Engineer: The target is Lectin A from Photorhabdus laumondii subsp. laumondii, and the site is made mostly of loops. The binder is an antibody Fv.

Target sequence: MSDWSGSVPANAENGKSTGLILKQGDTISVVAHGWVKYGRDNVEWAAPDGPVPNNPQPSSIATLVAKIANKKFAIGNGVLHKTVPVDGELILLFNDVPGTFGDNSGEFQVEVIIESRYSPLK

Starting Fv: VH: QVQLVQSGAEVKKPGASVKVSCKAFGYNFLDYLVHWVRQAPGQGLEWVGWILPAIVKKRYAQKFQGRVTMTRDTSISTAYMELSRLRSDDTAVYYCARANPDDPSNYMDYWGQGTMVTVSS VL: DIQMTQSPSSVSASVGDRVTIACQASQSISSRLNWYQQRPGKAPQLLIYKASTLQSGVPSRFSGSGSGTDFTLTINSLQPEDFATYYCQQFINGVVTFGGGTKLEIK

The predicted pose of the binder on its target:
Amino acid sequence: MSDWSGSVPANAENGKSTGLILKQGDTISVVAHGWVKYGRDNVEWAAPDGPVPNNPQPSSIATLVAKIANKKFAIGNGVLHKTVPVDGELILLFNDVPGTFGDNSGEFQVEVIIESRYSPLK
Amino acid sequence: QVQLVQSGAEVKKPGASVKVSCKAFGYNFLDYLVHWVRQAPGQGLEWVGWILPAIVKKRYAQKFQGRVTMTRDTSISTAYMELSRLRSDDTAVYYCARANPDDPSNYMDYWGQGTMVTVSS
Amino acid sequence: DIQMTQSPSSVSASVGDRVTIACQASQSISSRLNWYQQRPGKAPQLLIYKASTLQSGVPSRFSGSGSGTDFTLTINSLQPEDFATYYCQQFINGVVTFGGGTKLEIK
Repeated sequence: MSDWSGSVPANAENGKSTGLILKQGDTISVVAHGWVKYGRDNVEWAAPDGPVPNNPQPSSIATLVAKIANKKFAIGNGVLHKTVPVDGELILLFNDVPGTFGDNSGEFQVEVIIESRYSPLK
Repeated sequence: QVQLVQSGAEVKKPGASVKVSCKAFGYNFLDYLVHWVRQAPGQGLEWVGWILPAIVKKRYAQKFQGRVTMTRDTSISTAYMELSRLRSDDTAVYYCARANPDDPSNYMDYWGQGTMVTVSS
Repeated sequence: DIQMTQSPSSVSASVGDRVTIACQASQSISSRLNWYQQRPGKAPQLLIYKASTLQSGVPSRFSGSGSGTDFTLTINSLQPEDFATYYCQQFINGVVTFGGGTKLEIK
């Protein structure tokens, strides 16, 4: 059972708010799939890891990222058992050049699991 | 060292096209925008457009829509700007410059040496 | 598109002077303003990005300030190598606009 599941639209410049409030030290896992278009050309498609076939190396642009306290962290097709590095709401974003989201279409399907909450003894 | 090296000077007649190249060294060509900026003799800087090589995303200044094409060849880390239907007021030095696409200000930290394009009848 | 008005268009100054160059955007650009120096016959060089951050290797006599629509480049204790043309630049909605330039000349 995921703690959150939903769609992340490629044209949402501020990303998708999950409502999950994370604390530094929490452990999460994320899985994602689907296809988005980052333009109107038939070859301008991306998976959560980035464009196929035109992305020979990982890049933060045209990939799925997490935004927490306005800092970006790589997600791609998924991350497992990752420690949350800062407090904040988990926002999921198709990362693109600022101001250019208007040409994007489609959405990723994403599931988030909070595996543990950091709760140190006082 | 980060370096952008441009093709040599061009002399063209009105109505022709010119294609200027910009070869990138010392960084991952796919990760940065390449801007094209021109400067007519004695004039200021004028933005032409940009291309993001990794995903072939691009924007052109409205003034150049329909006359400019920006492309790249990832196998040789080279960006291109082609300007068609040239006229005498296209005479300028054409620069390429890189920018980090994640930075909201998109500052241009490294510039090519410039390519003089002269359009005369 | 956002218009960038740069003033003055030229200024004459002496070595050791303090010089201020202004740049005004037609609408708010937050702090998304960059400054460039161009010496005669050379490509532009980045001085300041995000309104106030000095690029590596830029002398501390250069500073930038401003947010919203009004921005300032200040050169304290002008040196002979600072005689050049200065441009501001914005990037909003994927579009670049340069200011018209300010030519700084020796008096």

Analyst: Every structure and outcome here is a computed view of the interface, with nothing measured in a lab. Antibody residues carry H: or L: for the heavy or light chain and are numbered sequentially along each. Unprefixed residues belong to the target.

At the start, H:Ile55 in CDR-H2 rests against Tyr38, Pro51 and Ala62, and its backbone hydrogen-bonds to Tyr38. H:Lys57 forms a salt bridge with Asp96 and a hydrogen bond to Thr100. H:Trp50 covers Val97 and Thr100, H:Leu52 and H:Pro101 meet Ile61, and L:Phe91 lies against Val97.

Engineer: Is predicted binding diminished in the H:Ala54Asp variant?

Analyst: Yes, diminished. This CDR-H2 alanine only grazes Asn54, and aspartate only grazes Val52 and Ser60. The carboxylate gains no salt bridge, so it may lose water without compensation.

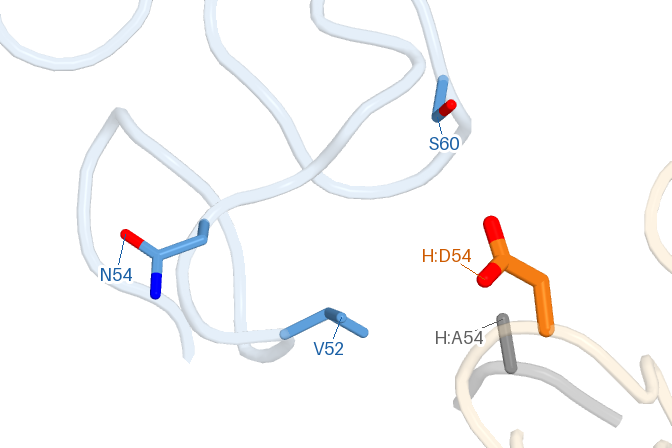
H:Ala54Asp near Val52, Asn54 and Ser60, with the old side chain gray, the new one orange and target residues blue. Here and below, any dashes link polar atoms that lie close in one sampled model; the text follows the consensus of the predictions, so the two can differ.

Engineer: Is H:Lys57Arg a neutral change as far as binding goes?

Analyst: No, it's predicted to be detrimental. Arginine keeps the Asp96 salt bridge and adds hydrogen bonds to Asn104 and the backbones of Tyr38 and Thr100. But the binder shifts, and packing on Ile61 by H:Leu52 and H:Pro101 disappears. Accommodating the larger charged group seems to cost more than the new bonds return.

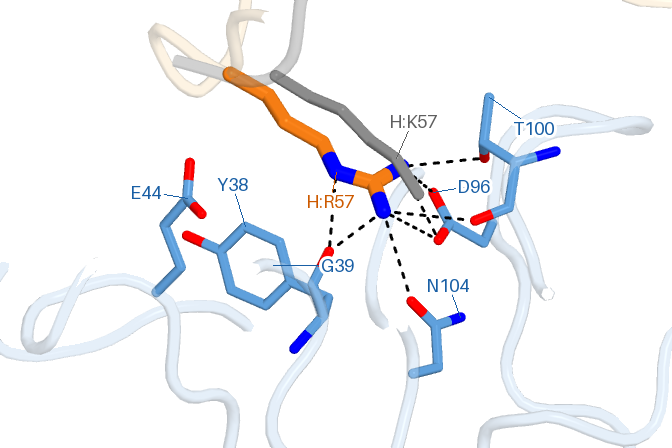
H:Lys57Arg with Tyr38, Asp96, Thr100 and Asn104.

Engineer: Up, down, or flat: predicted binding after H:Ala54Asn?

Analyst: Flat. Asparagine makes a hydrogen bond to Gln57 that alanine cannot, but it may simply be replacing bonds to water. The starting design remains the incumbent.

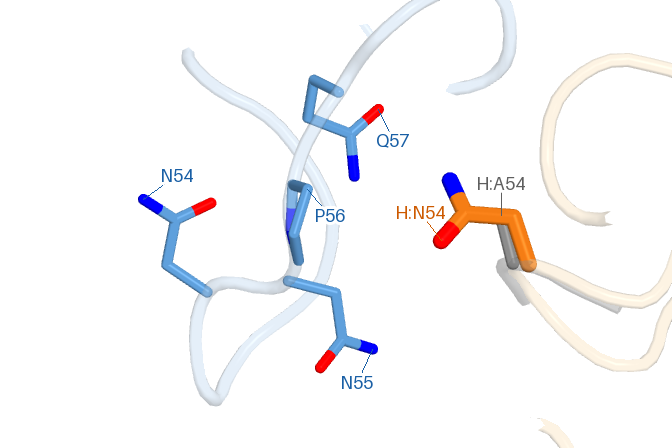
H:Ala54Asn beside the target stretch from Asn54 to Gln57.

Engineer: Would H:Asp102Leu hurt how this binder sticks to the target?

Analyst: No, it's predicted to help. The CDR-H3 aspartate makes only glancing contacts, whereas leucine settles against Ile61, and H:Pro104 now meets Pro98. A nonpolar side chain probably suits Ile61 better than a charge does. This variant becomes the incumbent.

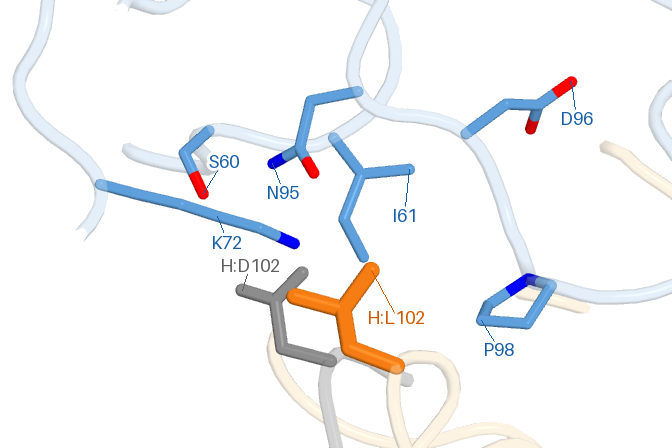
H:Asp102Leu with Ser60, Ile61, Asn95 and Pro98.

Engineer: Is H:Pro101Trp harmful or helpful?

Analyst: Very helpful, by the prediction. Proline reaches only Ile61, while tryptophan also spans Asn95, Asp96, Val97 and Pro98. H:Ile55 gains contact with Ile61 as H:Leu102 loses it, and H:Lys58 bonds to Asp41 and Glu44. Wider coverage may contribute, as may freeing the CDR-H3 backbone from proline. The mutation is carried forward.

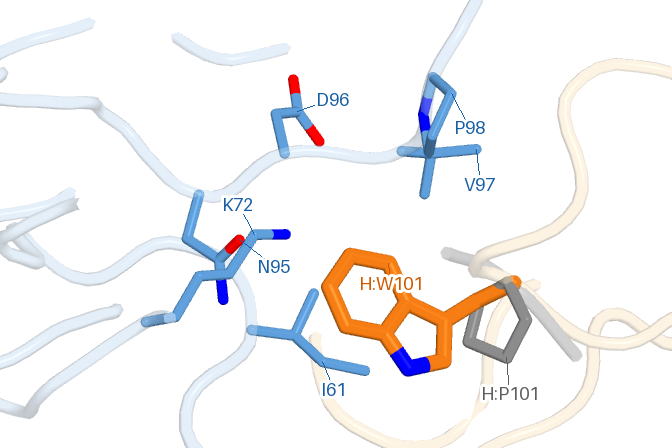
H:Pro101Trp with Ile61 and the stretch from Asn95 to Pro98.

Engineer: Is binding diminished with H:Leu52Asn, H:Trp101Pro, L:Phe91Trp and L:Asn93Ser together?

Analyst: Yes, predicted binding is greatly diminished. In the incumbent, these positions engage Ile61 and the run from Asn95 to Thr100. The variant cannot be placed reliably on the target, so its contacts are unknown. Restoring proline is a plausible cause, but no mutation is isolated.

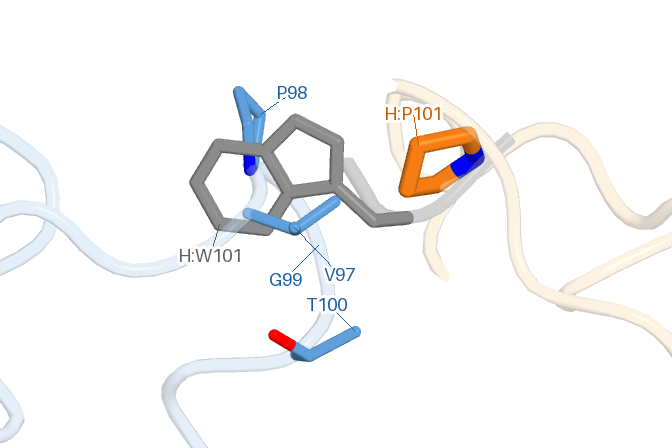
H:Trp101Pro near Val97 to Thr100, with the old binder laid onto the new pose.

Engineer: Is the combination of H:Asp31His, H:Ile55Met, H:Arg59Thr and H:Trp101His neutral?

Analyst: No, it's predicted to be severely detrimental. It replaces the isoleucine against Tyr38, the broad tryptophan and an arginine that pairs with Asp103, along with a lightly engaged CDR-H1 aspartate. No trustworthy arrangement emerges, and the blame cannot be divided.

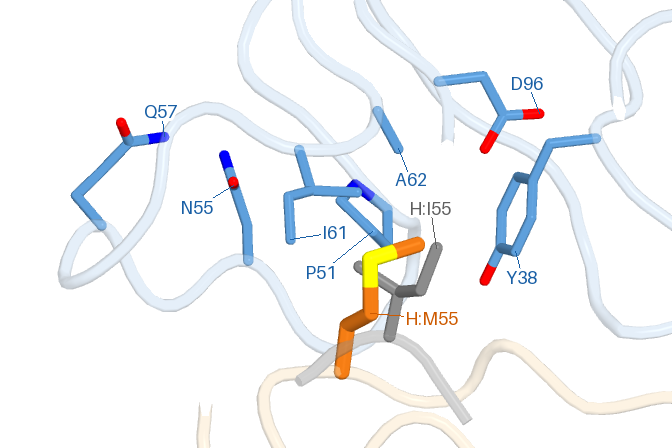
H:Ile55Met with Tyr38, Pro51, Ile61 and Ala62.

Engineer: Does L:Ser31Thr send predicted binding up, down, or nowhere?

Analyst: Nowhere much. Neither side chain holds a contact with the target from this CDR-L1 position. Some heavy-chain contacts rearrange without evident consequence, and the incumbent stays.

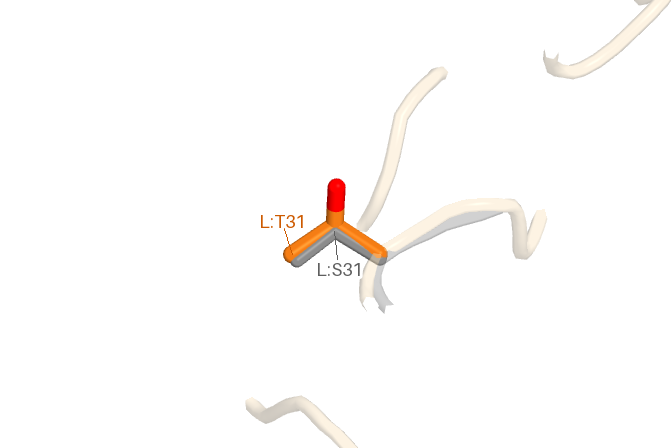
L:Ser31Thr, with no target residue close enough to draw.

Engineer: Would L:Asn93Ser weaken the binder's hold?

Analyst: No, the prediction shows no real effect. In CDR-L3, both this position and L:Gly94 lose backbone hydrogen bonds to Gly99, which serine only skims. Those bonds appear dispensable in this setting. The mutation is not adopted.

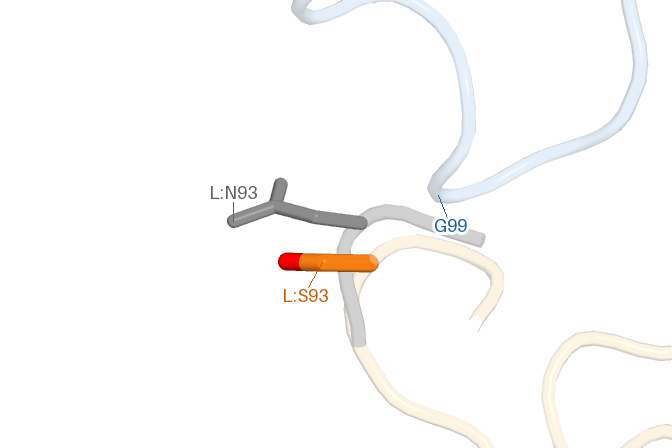
L:Asn93Ser beside Gly99.

Engineer: Are H:Leu52Ala, H:Trp101Ala, L:Phe91Tyr and L:Asn93Ser harmful or helpful together?

Analyst: Helpful, according to the prediction, and all four enter the incumbent. The alanines and serine make only faint contact. However, where L:Phe91 lies against Thr100, tyrosine sits on Pro98 and hydrogen-bonds to its backbone. H:Trp50 gains packing on Val97, as do H:Lys57 and H:Arg59 on Thr100, though H:Lys58 loses its bonds. Smaller side chains may let this target loop seat differently, but the credit belongs to the set.

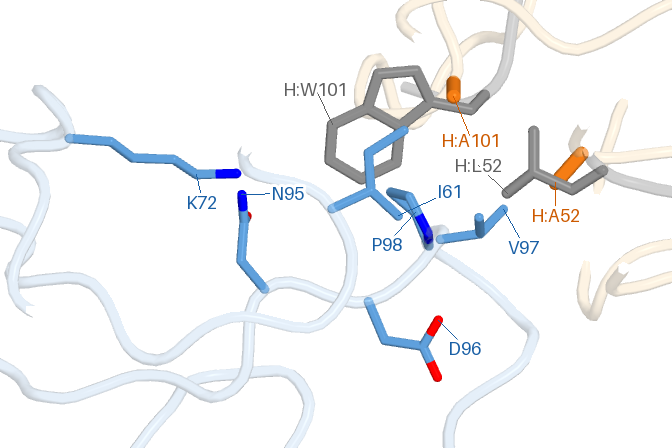
H:Trp101Ala and H:Leu52Ala with Ile61, Asn95, Val97 and Pro98.

Engineer: Is predicted binding diminished in the H:Ala101Tyr variant?

Analyst: Yes, sharply. Unlike alanine, tyrosine presses on Ile61 and hydrogen-bonds to its backbone and to Ser60. Meanwhile H:Leu102 loses Ile61 and Asn95, and H:Pro104 loses Pro98. The ring seems to displace its neighbours. Since tryptophan helps in an earlier background, bulk alone is unlikely to be the explanation.

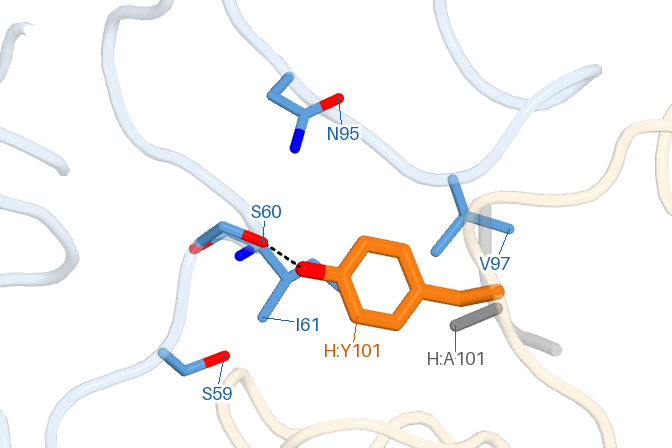
H:Ala101Tyr with Ser60, Ile61 and Asn95.

Engineer: Is it neutral to combine H:Asn28Thr, H:Ala52Leu, H:Asn100Asp and L:Ser93Asn?

Analyst: No, it's predicted to be slightly detrimental. Leucine regains Ile61, but H:Ile55 loses it, and H:Leu33 and H:Trp50 come off Val97. The other mutated positions have little or no contact before or after. Crowding by leucine is possible, though this variant cannot establish it.

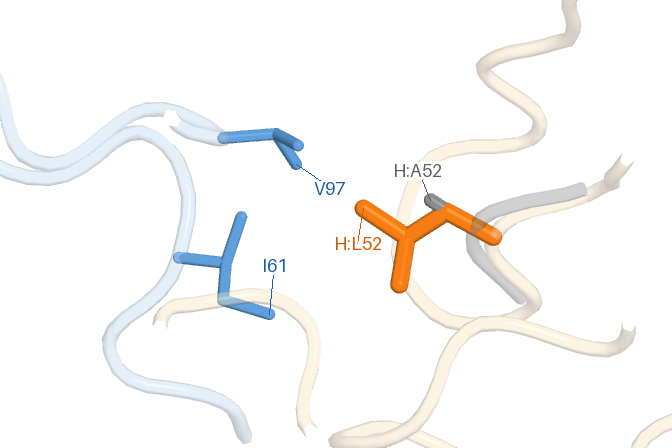
H:Ala52Leu with Ile61 and Val97.

Engineer: Up, down, or flat: modelled binding after H:Pro104Leu?

Analyst: Slightly down. Both side chains lie against Pro98, but with leucine, L:Tyr91 stops packing there. The compact CDR-H3 proline may share that surface more easily.

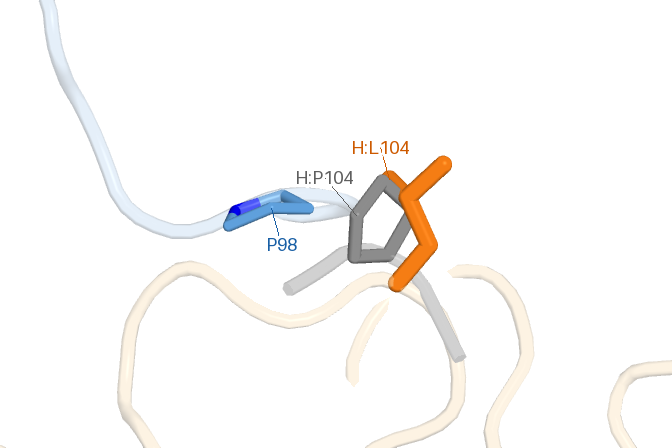
H:Pro104Leu beside Pro98.

Engineer: Would H:Ala101Pro, H:Ser105Thr, H:Met108Leu and L:Tyr91Phe together hurt binding?

Analyst: Yes, they're predicted to hurt badly, leaving the binder's placement uncertain. Phenylalanine lacks the hydroxyl suited to bonding with the Pro98 backbone, and proline could constrain CDR-H3. H:Ser105 and H:Met108 have no lasting target contact but might support the loop. Any of the four could contribute.

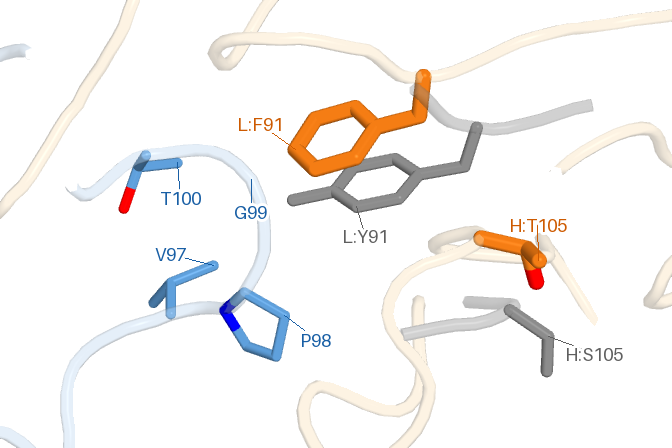
L:Tyr91Phe and H:Ser105Thr with Val97, Pro98, Gly99 and Thr100.

Engineer: On the present incumbent, is H:Ala54Asn harmful or helpful?

Analyst: Harmful in this prediction. Asparagine replaces alanine's faint contacts with hydrogen bonds to Asn55 and the Ile61 backbone. Yet H:Ile55 loses Ala62, and L:Tyr91 loses its packing on Pro98. That trade may explain why a previously neutral mutation now carries a cost.

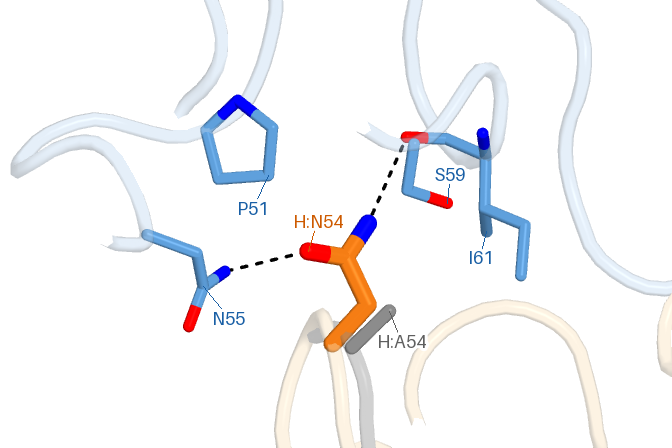
H:Ala54Asn with Pro51, Asn55, Ser59 and Ile61.

Engineer: Is predicted binding diminished in the H:Val56Gly variant?

Analyst: No, it is slightly enhanced. Valine and glycine both merely brush Glu44, but neighbouring H:Lys57 gains a hydrogen bond to Asn104. Glycine's flexibility may help CDR-H2 position that lysine. This becomes the incumbent.

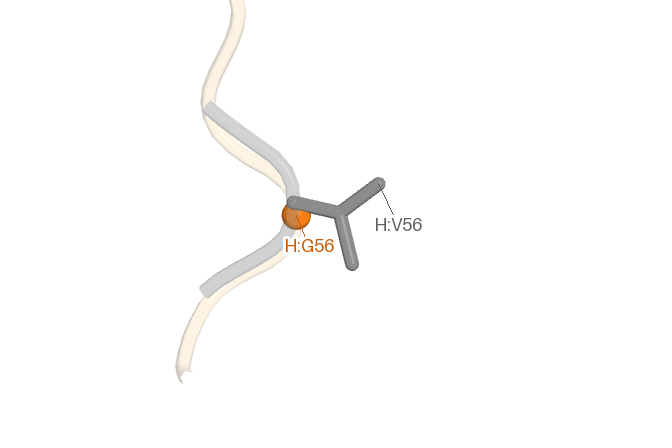
H:Val56Gly, with no target residue near enough to show.

Engineer: Is H:Asn100Asp a neutral change for binding?

Analyst: Yes, it's predicted to be neutral, and it isn't kept. Neither residue engages the target consistently from this CDR-H3 position. The hydrogen bonds from H:Ile55 to Tyr38 and H:Lys57 to Asn104 drop out without a clear penalty, which cautions against crediting either too much.

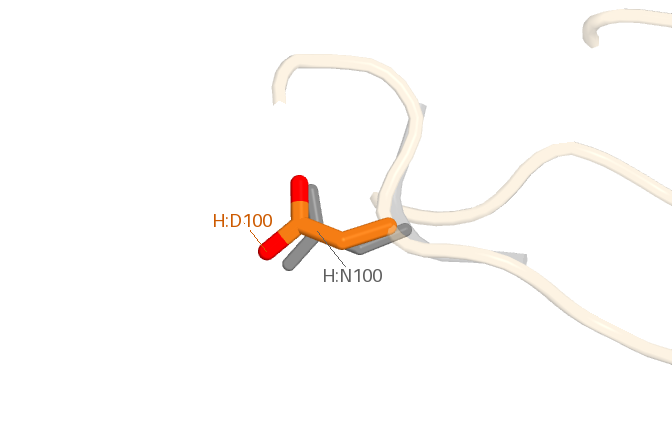
H:Asn100Asp, with no target residue within drawing range.

Engineer: Which design comes out best overall?

Analyst: The one carrying H:Leu52Ala, H:Val56Gly, H:Pro101Ala, H:Asp102Leu, L:Phe91Tyr and L:Asn93Ser. It is predicted to be far better than the start, with a confidently modelled interface.

Final Fv: VH: QVQLVQSGAEVKKPGASVKVSCKAFGYNFLDYLVHWVRQAPGQGLEWVGWIAPAIGKKRYAQKFQGRVTMTRDTSISTAYMELSRLRSDDTAVYYCARANALDPSNYMDYWGQGTMVTVSS VL: DIQMTQSPSSVSASVGDRVTIACQASQSISSRLNWYQQRPGKAPQLLIYKASTLQSGVPSRFSGSGSGTDFTLTINSLQPEDFATYYCQQYISGVVTFGGGTKLEIK

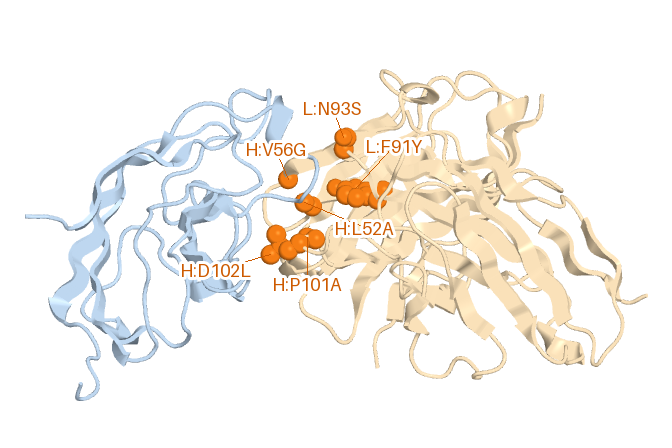
The final complex, with the target pale blue, the binder pale orange and side chains that differ from the start as orange spheres.

Engineer: What does this target want from a binder?

Analyst: The predictions favor nonpolar coverage of Ile61, Val97 and Pro98. That means aliphatic H:Leu102 against Ile61 and Asn95, branched H:Ile55 among Tyr38, Pro51, Ile61 and Ala62, and H:Leu33 and H:Trp50 on Val97. Compact H:Pro104 shares Pro98 with L:Tyr91, which offers both a ring and a hydrogen bond.

Positive side chains meet the target's aspartates: H:Lys57 pairs with Asp96, where lysine is favored over arginine, and H:Arg59 pairs with Asp103. Of all these residues, only H:Lys57, H:Leu102 and H:Pro104 are backed by single mutations; the others rest on contacts or combinations.

In the final setting, the predictions favor small residues at H:52, H:54, H:56 and H:101, although tryptophan at H:101 works well with different neighbours. They disfavor aspartate at H:54 or H:102, proline or tyrosine at H:101, and extra hydrogen bonds that come at the expense of existing packing.